# Fitting a nanobody to the strand face of a DUF3850 domain

The site on this DUF3850 domain-containing protein poses a mixed chemical problem. Its strands expose a tryptophan, a methionine and a valine beside serines and arginines, with loops and a helix at the edges. A binder has to cover the greasy groups while leaving the polar ones with hydrogen-bond partners.

Target sequence: MAKVQELKIAPEFMEAQLNGLKNFEIRKNDRNFEVNDMLWLREWSNGEYTGRSASVSVTYITDYKQRPGYVVLSTRPVQLDTKNIVGKPIY

Starting nanobody (VHH): QVQLQESGGGLVQAGGSLRLSCAASGSSVSNYDMTWYRQAPGKQREWVATMSIFGLTSYASSVEGRFTLSRDNAKNTVYLQMNSLKPEDTAVYYCNLLRGINNYWGQGTQVTVSS

Predicted complex (target, then binder):
Amino acid sequence: MAKVQELKIAPEFMEAQLNGLKNFEIRKNDRNFEVNDMLWLREWSNGEYTGRSASVSVTYITDYKQRPGYVVLSTRPVQLDTKNIVGKPIY
Amino acid sequence: QVQLQESGGGLVQAGGSLRLSCAASGSSVSNYDMTWYRQAPGKQREWVATMSIFGLTSYASSVEGRFTLSRDNAKNTVYLQMNSLKPEDTAVYYCNLLRGINNYWGQGTQVTVSS
């Protein structure tokens, strides 16, 4: 069953996430992450949330060559309404 | 073009309540995390509250238990219900929509809480 998981993320990594460059998370699997889980990535700095966040879905999980208990989560930004395209494309 | 317009600010006595609105156009509020910030004169902008696209809410410790976010998707509007207001809550309140690295801000609405 898909879950929404809240995770803290440092500003450096949030910047890369928002720029579309970082499409993965490396995490201790203390949440039993599953494919199709949603991640609410919340920017955390100096002991507080900054207010920036990003929402992604987990598309693939591997522990290949990771330290025990750690996983790599492939992520994709959540797209809730991609079918509301205004106008007709011309090809 | 994403546009945000805050409203509902005003002058209120301590202990009172106000409801702020953030009406959006050019984008659906349900597709992006929606955040309120506030800024008092001479101070840095402060995070107040965020609603995720999943409908989860989170609040700064200074307002938790007193402020409540809600969303009306049909009106494309996010609300900030502010109860038990204190003079320390006096600020301009800004609504923010974050799309990628791009921040979209409203003009702000002034909240003034007198003692």

All structures and outcomes here were computed, and none was tested by experiment. Residues are numbered sequentially along each chain, not by an antibody scheme.

In the starting model, the binder's CDR2 lay across target Val4, Met38, Trp40, Ser55, Val78 and Leu80. CDR1 reached the strands and target Leu80 and Asp81, while CDR3 met the helix at target Leu18 and Asn19. Framework residues Tyr37 and Trp47 rested against the target's loop from Tyr49 to Gly51. Every mutation below was in the binder, made on the best design so far and judged against it.

## Ser52Phe/Ile53Thr

This candidate came out far behind in the prediction. In CDR2, Ser52 had rested on target Trp40, and Ile53 on target Ser55, Val78 and Leu80. The mutant could not be placed reliably. A phenyl ring may have crowded Trp40, or threonine may have covered the hydrophobic residues poorly, but the effects could not be separated.

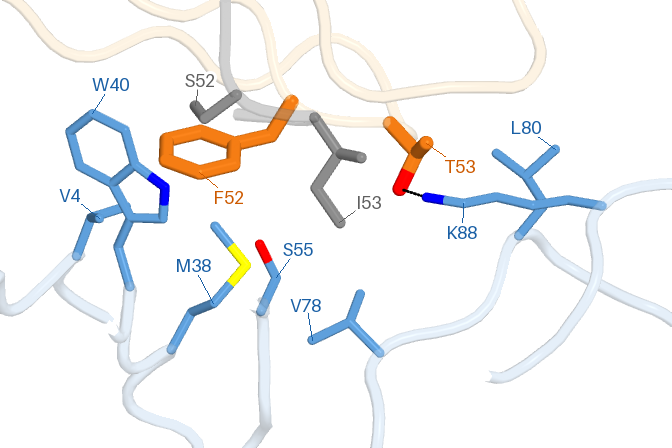
Ser52Phe/Ile53Thr near target Trp40, Val78 and Leu80, with old side chains gray, new ones orange and target residues blue. Throughout, dashed lines are the polar contacts of just the one model drawn; some don't hold up in repeat predictions, and the text doesn't count them.

## Ser52Val/Ile53Tyr

Predicted binding was much weaker with this pair, and again no dependable pose emerged. Both side chains grew, so crowding around target Trp40, Val78 and Leu80 was plausible, though neither mutation could be blamed individually.

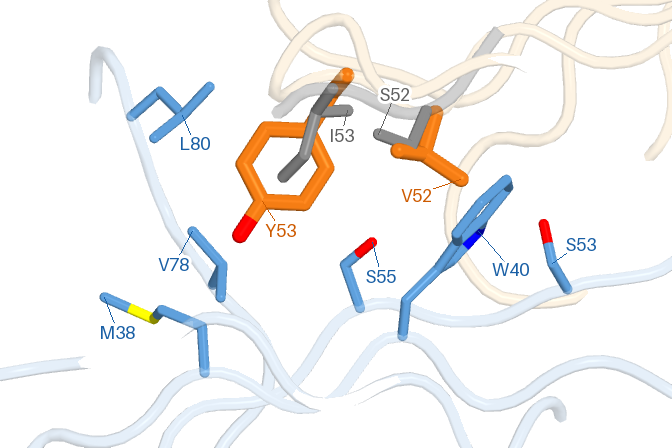
Ser52Val/Ile53Tyr laid onto the earlier pose, near target Trp40, Ser55, Val78 and Leu80.

## Leu98Gln

The modelled interaction got stronger, and Gln98 was carried forward. In CDR3, leucine had packed against target Leu18 and Arg52, whereas glutamine hydrogen-bonded to the backbone of target Ser53. An exposed strand backbone offers polar groups that leucine cannot satisfy, which probably made the amide a better match.

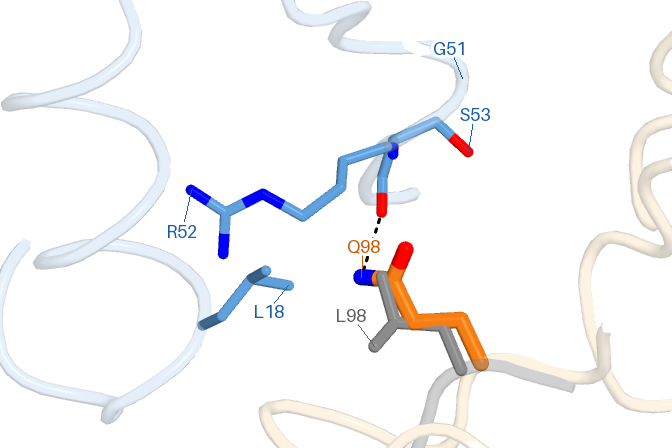
Leu98Gln beside target Leu18, Arg52 and Ser53.

## Phe54Leu

Predicted binding became much weaker. Phe54 in CDR2 had touched target Val4, Met38, Trp40 and Ser55, and leucine kept all but Trp40. Binder Ser58 now touched that tryptophan, but binder Asp33 lost its hydrogen bond to it. Hydrophobicity alone seemed insufficient here without the reach and flat face of a ring.

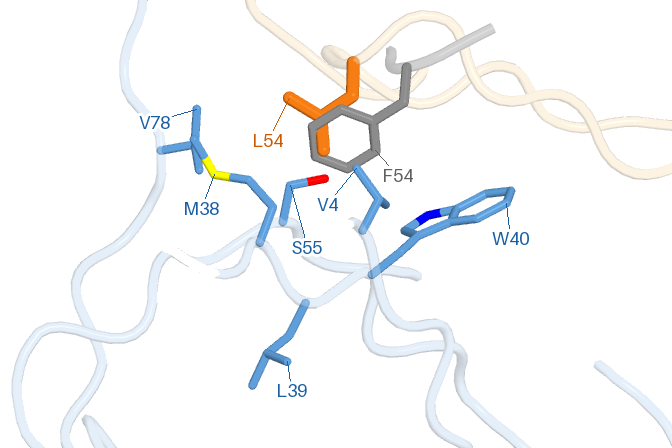
Phe54Leu among target Val4, Met38, Trp40 and Ser55.

## Phe54Leu/Ile101Val

The pair finished far behind in the prediction. Leu54 reached only target Met38 and Ser55, while binder Asp33 lost its bond to target Trp40 and binder Asn31 left target Leu80. In CDR3, Val101 kept isoleucine's contact with target Leu18 and added Asn19. Phe54Leu had already been costly alone, so this said little about valine.

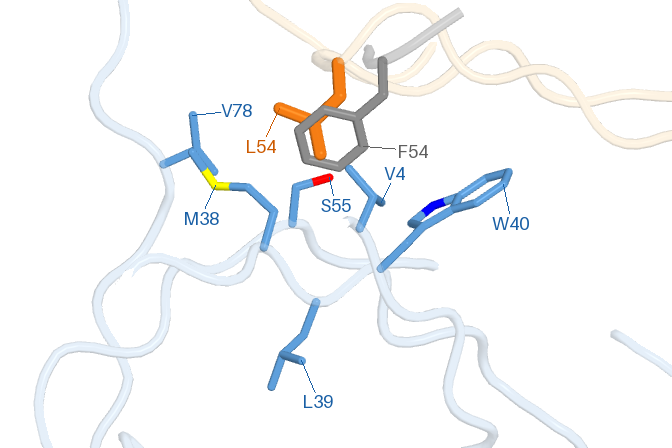
Phe54Leu, from the Phe54Leu/Ile101Val candidate, near target Val4, Met38 and Trp40.

## Gly100Pro

The modelled interaction got much weaker. Both glycine and proline only grazed target Leu18, but the surroundings changed. Binder Ile101 left Leu18 and binder Tyr37 lost its hydrogen bond to the backbone of target Thr50, although binder Asp33 gained one to target Ser55. Proline restricts the backbone and may have denied CDR3 a shape that glycine allowed.

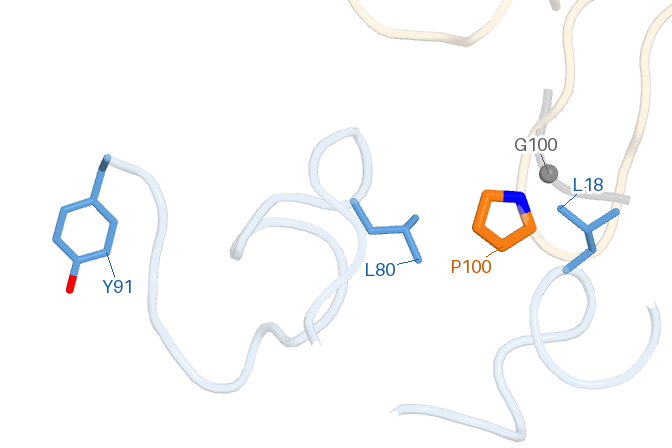
Gly100Pro with target Leu18, Leu80 and Tyr91.

## Leu56Tyr/Gln98Trp

Together, these mutations made predicted binding far weaker. Tyr56 in CDR2 packed on target Val4 and Trp40, as leucine had. Trp98 gave up the bond to target Ser53 and lay against target Leu18 and Arg52, like the original leucine. Gains elsewhere, including a bond from binder Thr35 to the backbone of target Gly51, did not compensate. Losing glutamine's bond was a plausible cause, but tyrosine may also have contributed.

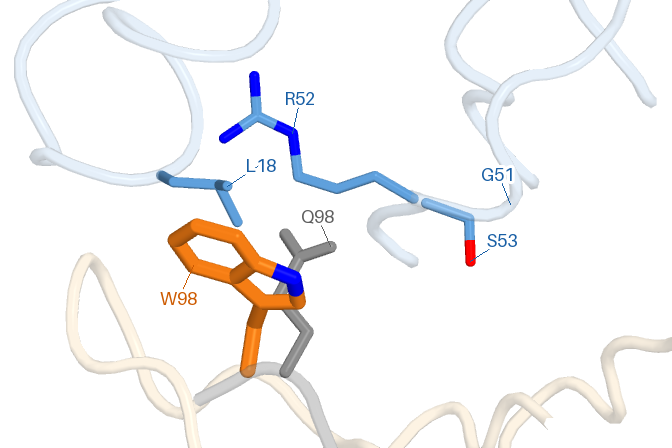
Gln98Trp, from the Leu56Tyr/Gln98Trp candidate, beside target Leu18, Arg52 and Ser53.

## Gln98Glu

This candidate fell far behind in the prediction. Glutamate packed on target Leu18 instead of bonding to the backbone of target Ser53. Binder Arg99 gained contacts with target Val78 and Leu80, but the Tyr37 bond to target Thr50 and the Ile101 contact with Leu18 disappeared. Glutamate has nearly glutamine's shape, yet is charged and normally cannot donate a hydrogen bond, suggesting that the neutral amide mattered.

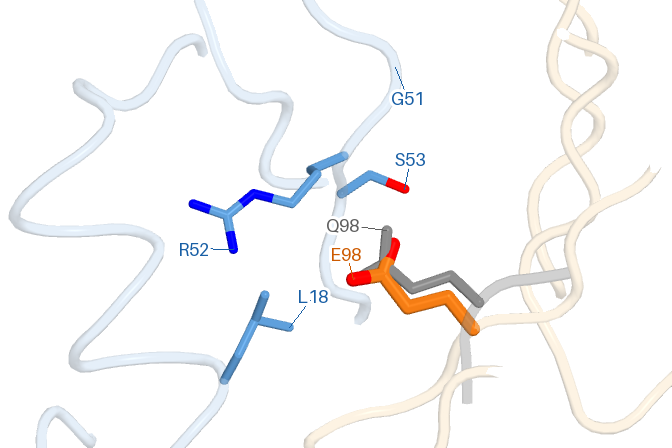
Gln98Glu beside target Leu18, Arg52 and Ser53.

## Gln98Asp

Predicted binding was far weaker with aspartate. It scarcely reached target Leu18 and Ser53, the pose shifted, and binder Tyr37 and Ile101 lost the same contacts as with glutamate. Neither acid appeared to profit from nearby target Arg52, which again pointed to a preference for the amide.

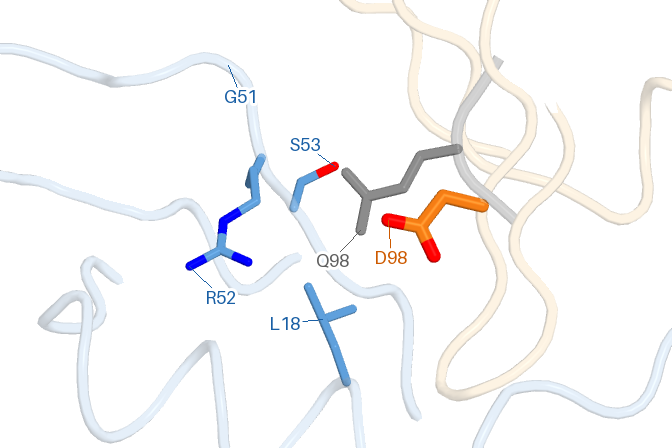
Gln98Asp beside target Leu18, Arg52 and Ser53.

## Leu56Ile

Isoleucine came out ahead in the prediction and joined Gln98 in the best design so far. Leucine had touched target Val4 and Trp40, while isoleucine touched only Trp40 in this model. The contacts did not explain the gain, though branching nearer the backbone may have suited the local shape of CDR2.

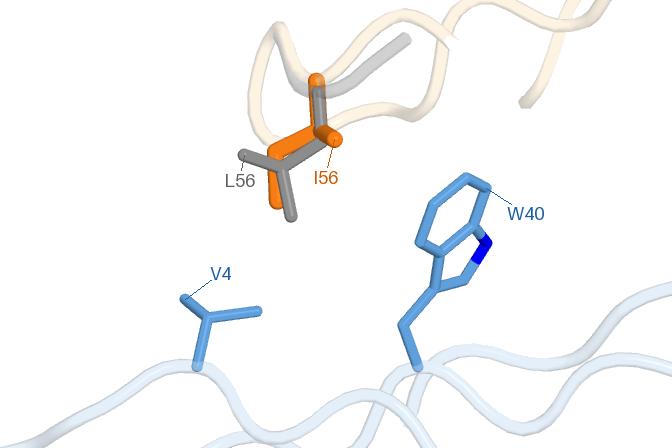
Leu56Ile with target Val4 and Trp40.

## Ser30Lys/Thr50Ala

The modelled interaction weakened greatly. Lys30 in CDR1 stayed at the fringe of target Leu80, like serine, and Ala50 in CDR2 still touched target Trp40. Binder Tyr37 switched its backbone bond from target Thr50 to Gly51, and new bonds formed from binder Trp47 to target Tyr49 and from binder Asp33 to target Ser55. These changes offered no clear reason for the loss, and showed that extra hydrogen bonds need not improve a prediction.

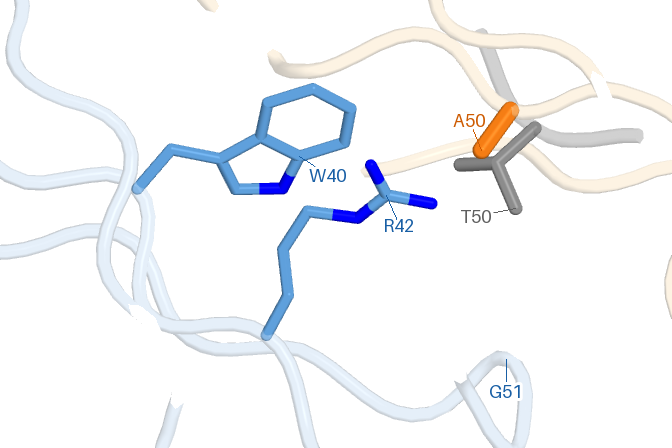
Thr50Ala, from the Ser30Lys/Thr50Ala candidate, near target Trp40, Arg42 and Gly51.

## Asp33Lys

Predicted binding dropped sharply. Asp33 in CDR1 had hydrogen-bonded to target Trp40 and Ser53, and the lysine mutant had no trustworthy pose. Lysine cannot accept those bonds, and its long, positive side chain probably fitted badly on a face that included target Arg52.

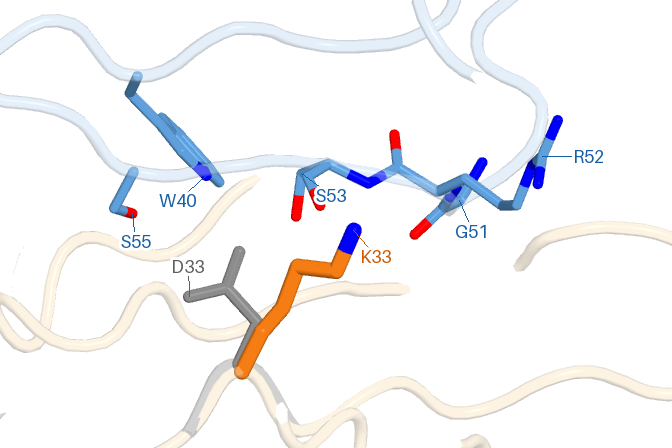
Asp33Lys laid onto the earlier pose, near target Trp40, Arg52 and Ser53.

## Ile53Thr/Phe54Leu

This combination landed far behind in the prediction. Thr53 formed a hydrogen bond to target Ser55 but gave up isoleucine's packing on target Val78 and Leu80. Leu54 retained only target Val4 and Met38, and binder Asn31 left Leu80. The new bond apparently could not replace so much nonpolar contact, though Phe54Leu alone might have accounted for the loss.

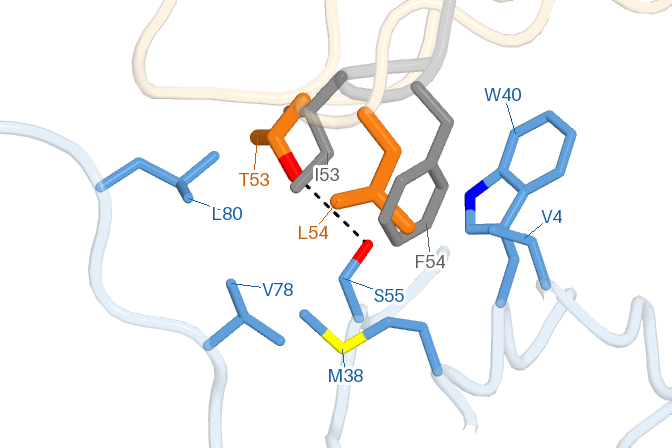
Ile53Thr/Phe54Leu among target Val4, Met38, Trp40, Ser55, Val78 and Leu80.

## Phe54Asp

The modelled interaction became far weaker, and the binder's placement was uncertain. Aspartate removed the ring that had covered target Val4, Met38 and Trp40. Holding the same pose would probably have meant burying a charge among those nonpolar groups.

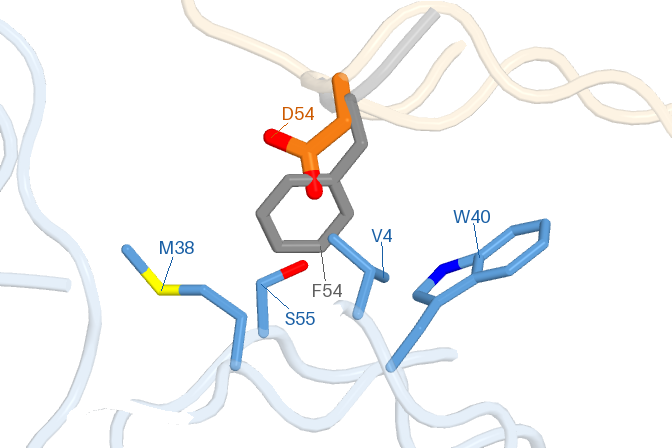
Phe54Asp laid onto the earlier pose, near target Val4, Met38 and Trp40.

## Ser58Trp

Predicted binding was much weaker with tryptophan. Ser58 in CDR2 had hydrogen-bonded to target Arg42, and no convincing pose was found for the mutant. The indole removed that hydroxyl and was probably too large for the space.

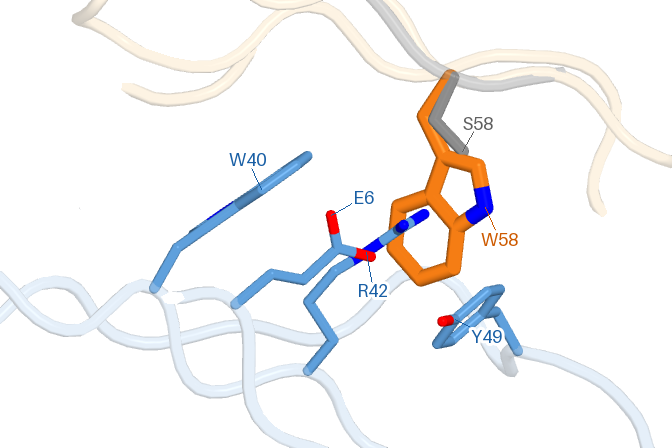
Ser58Trp laid onto the earlier pose, near target Trp40, Arg42 and Tyr49.

## Ile53Thr

On its own, this mutation came out behind in the prediction, though by less than the pairs containing it. Isoleucine had packed on target Ser55, Val78 and Leu80, whereas threonine only brushed Ser55 and Leu80. The pose shifted, with binder Trp47 now touching target Glu48. Both residues branch near the backbone, so isoleucine's longer, nonpolar side chain was the likely advantage.

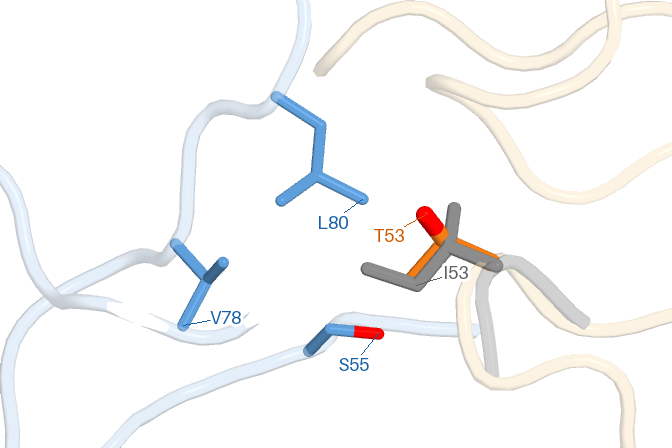
Ile53Thr with target Ser55, Val78 and Leu80.

## Asn31His/Phe54Trp

The modelled interaction strengthened, and both mutations were kept. His31 in CDR1 packed on target Leu80, as asparagine had, and Trp54 kept phenylalanine's partners, target Val4, Met38, Trp40 and Ser55. The larger side chains may have covered the same surface more fully, but neither could be credited separately.

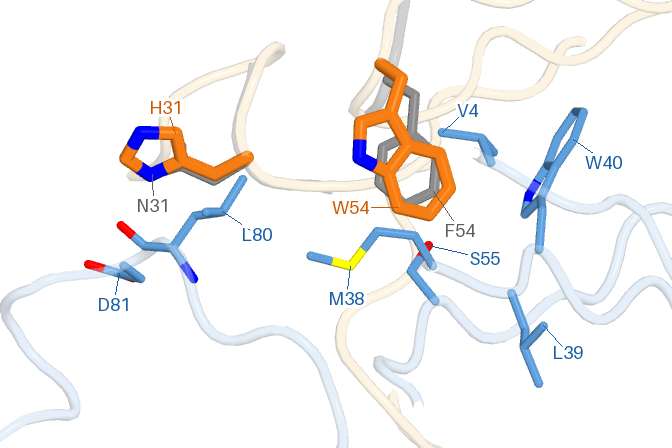
Asn31His/Phe54Trp near target Val4, Met38, Trp40 and Leu80.

## Asp33Ser/Trp54Phe

Predicted binding was about level, and the best design so far was retained. Phe54 met the same target residues as tryptophan, while Ser33 lost aspartate's bonds to target Trp40 and Ser53. Binder Tyr32 also left target Asp81, and binder Ile101 left target Asn19. Aspartate's bonds thus appeared dispensable in this setting, suggesting that lysine's trouble had come from its size or charge. The two mutations could, however, have offset each other.

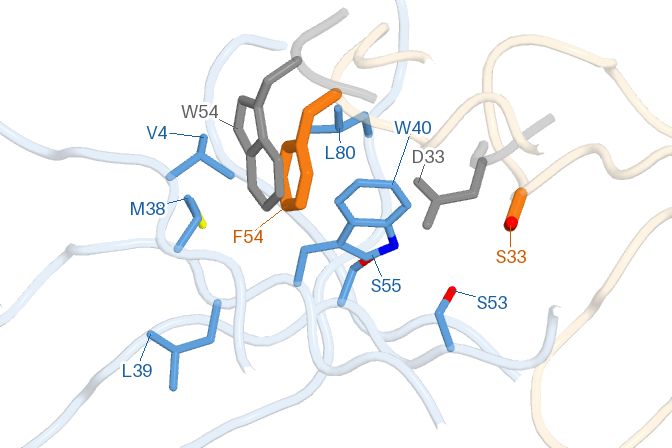
Asp33Ser/Trp54Phe near target Met38, Trp40, Ser53 and Ser55.

## Thr50Phe

This candidate ended far behind in the prediction and lacked a reliable pose. Binder Thr50 had sat against target Trp40, where a phenyl ring probably had too little room. Although an aromatic residue suited position 54, it did not suit this other neighbor of the same tryptophan.

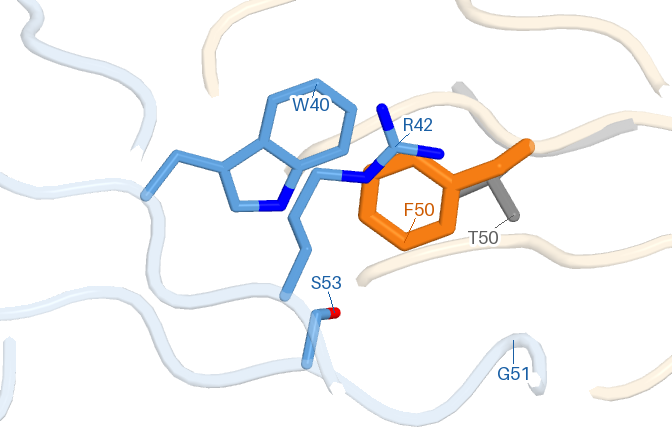
Thr50Phe laid onto the earlier pose, near target Trp40, Arg42 and Gly51.

## The resulting design

The best design overall carried Asn31His/Phe54Trp/Leu56Ile/Leu98Gln. It came out far ahead of the starting nanobody in the prediction, with a confidently modelled interface. In that model, binder Ile56 touched target Val4 as well as Trp40, and target Asp81 formed a hydrogen bond with binder Tyr32 and a salt bridge with binder Arg99.

Final sequence: QVQLQESGGGLVQAGGSLRLSCAASGSSVSHYDMTWYRQAPGKQREWVATMSIWGITSYASSVEGRFTLSRDNAKNTVYLQMNSLKPEDTAVYYCNLQRGINNYWGQGTQVTVSS

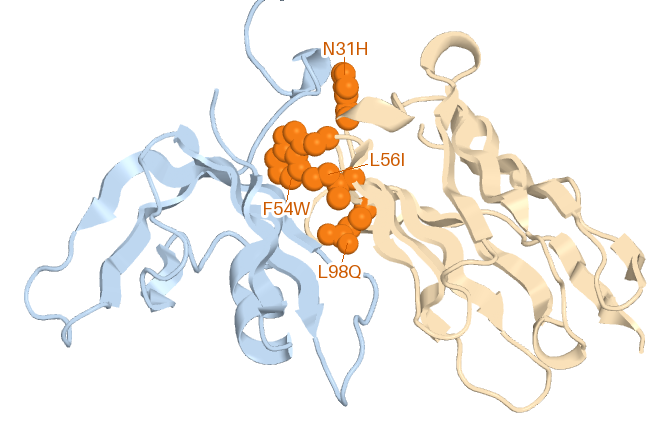
The whole final complex, with the target pale blue, the binder pale orange and side chains that differ from the start as orange spheres.

## What this target wants from a binder

The predictions favored nonpolar coverage by CDR2: an aromatic ring at binder position 54 over target Val4, Met38 and Trp40, isoleucine at 53 against target Val78 and Leu80, and isoleucine at 56 beside Trp40. Histidine at 31, on Leu80, was supported only in combination with Trp54.

At the polar parts of the site, they favored glutamine at binder position 98 for the backbone of target Ser53, serine at 58 for target Arg42, and a short polar residue at 33. The best models also kept binder Tyr37 and Trp47 on the target loop around Thr50, and binder Ile101 on target Leu18.

The predictions argued against bulky rings at binder positions 50 and 58, leucine or aspartate at 54, threonine at 53, lysine at 33, acids at 98 and proline at 100. Enlarging Ser52 was also disfavored, though it was only tried alongside changes at 53.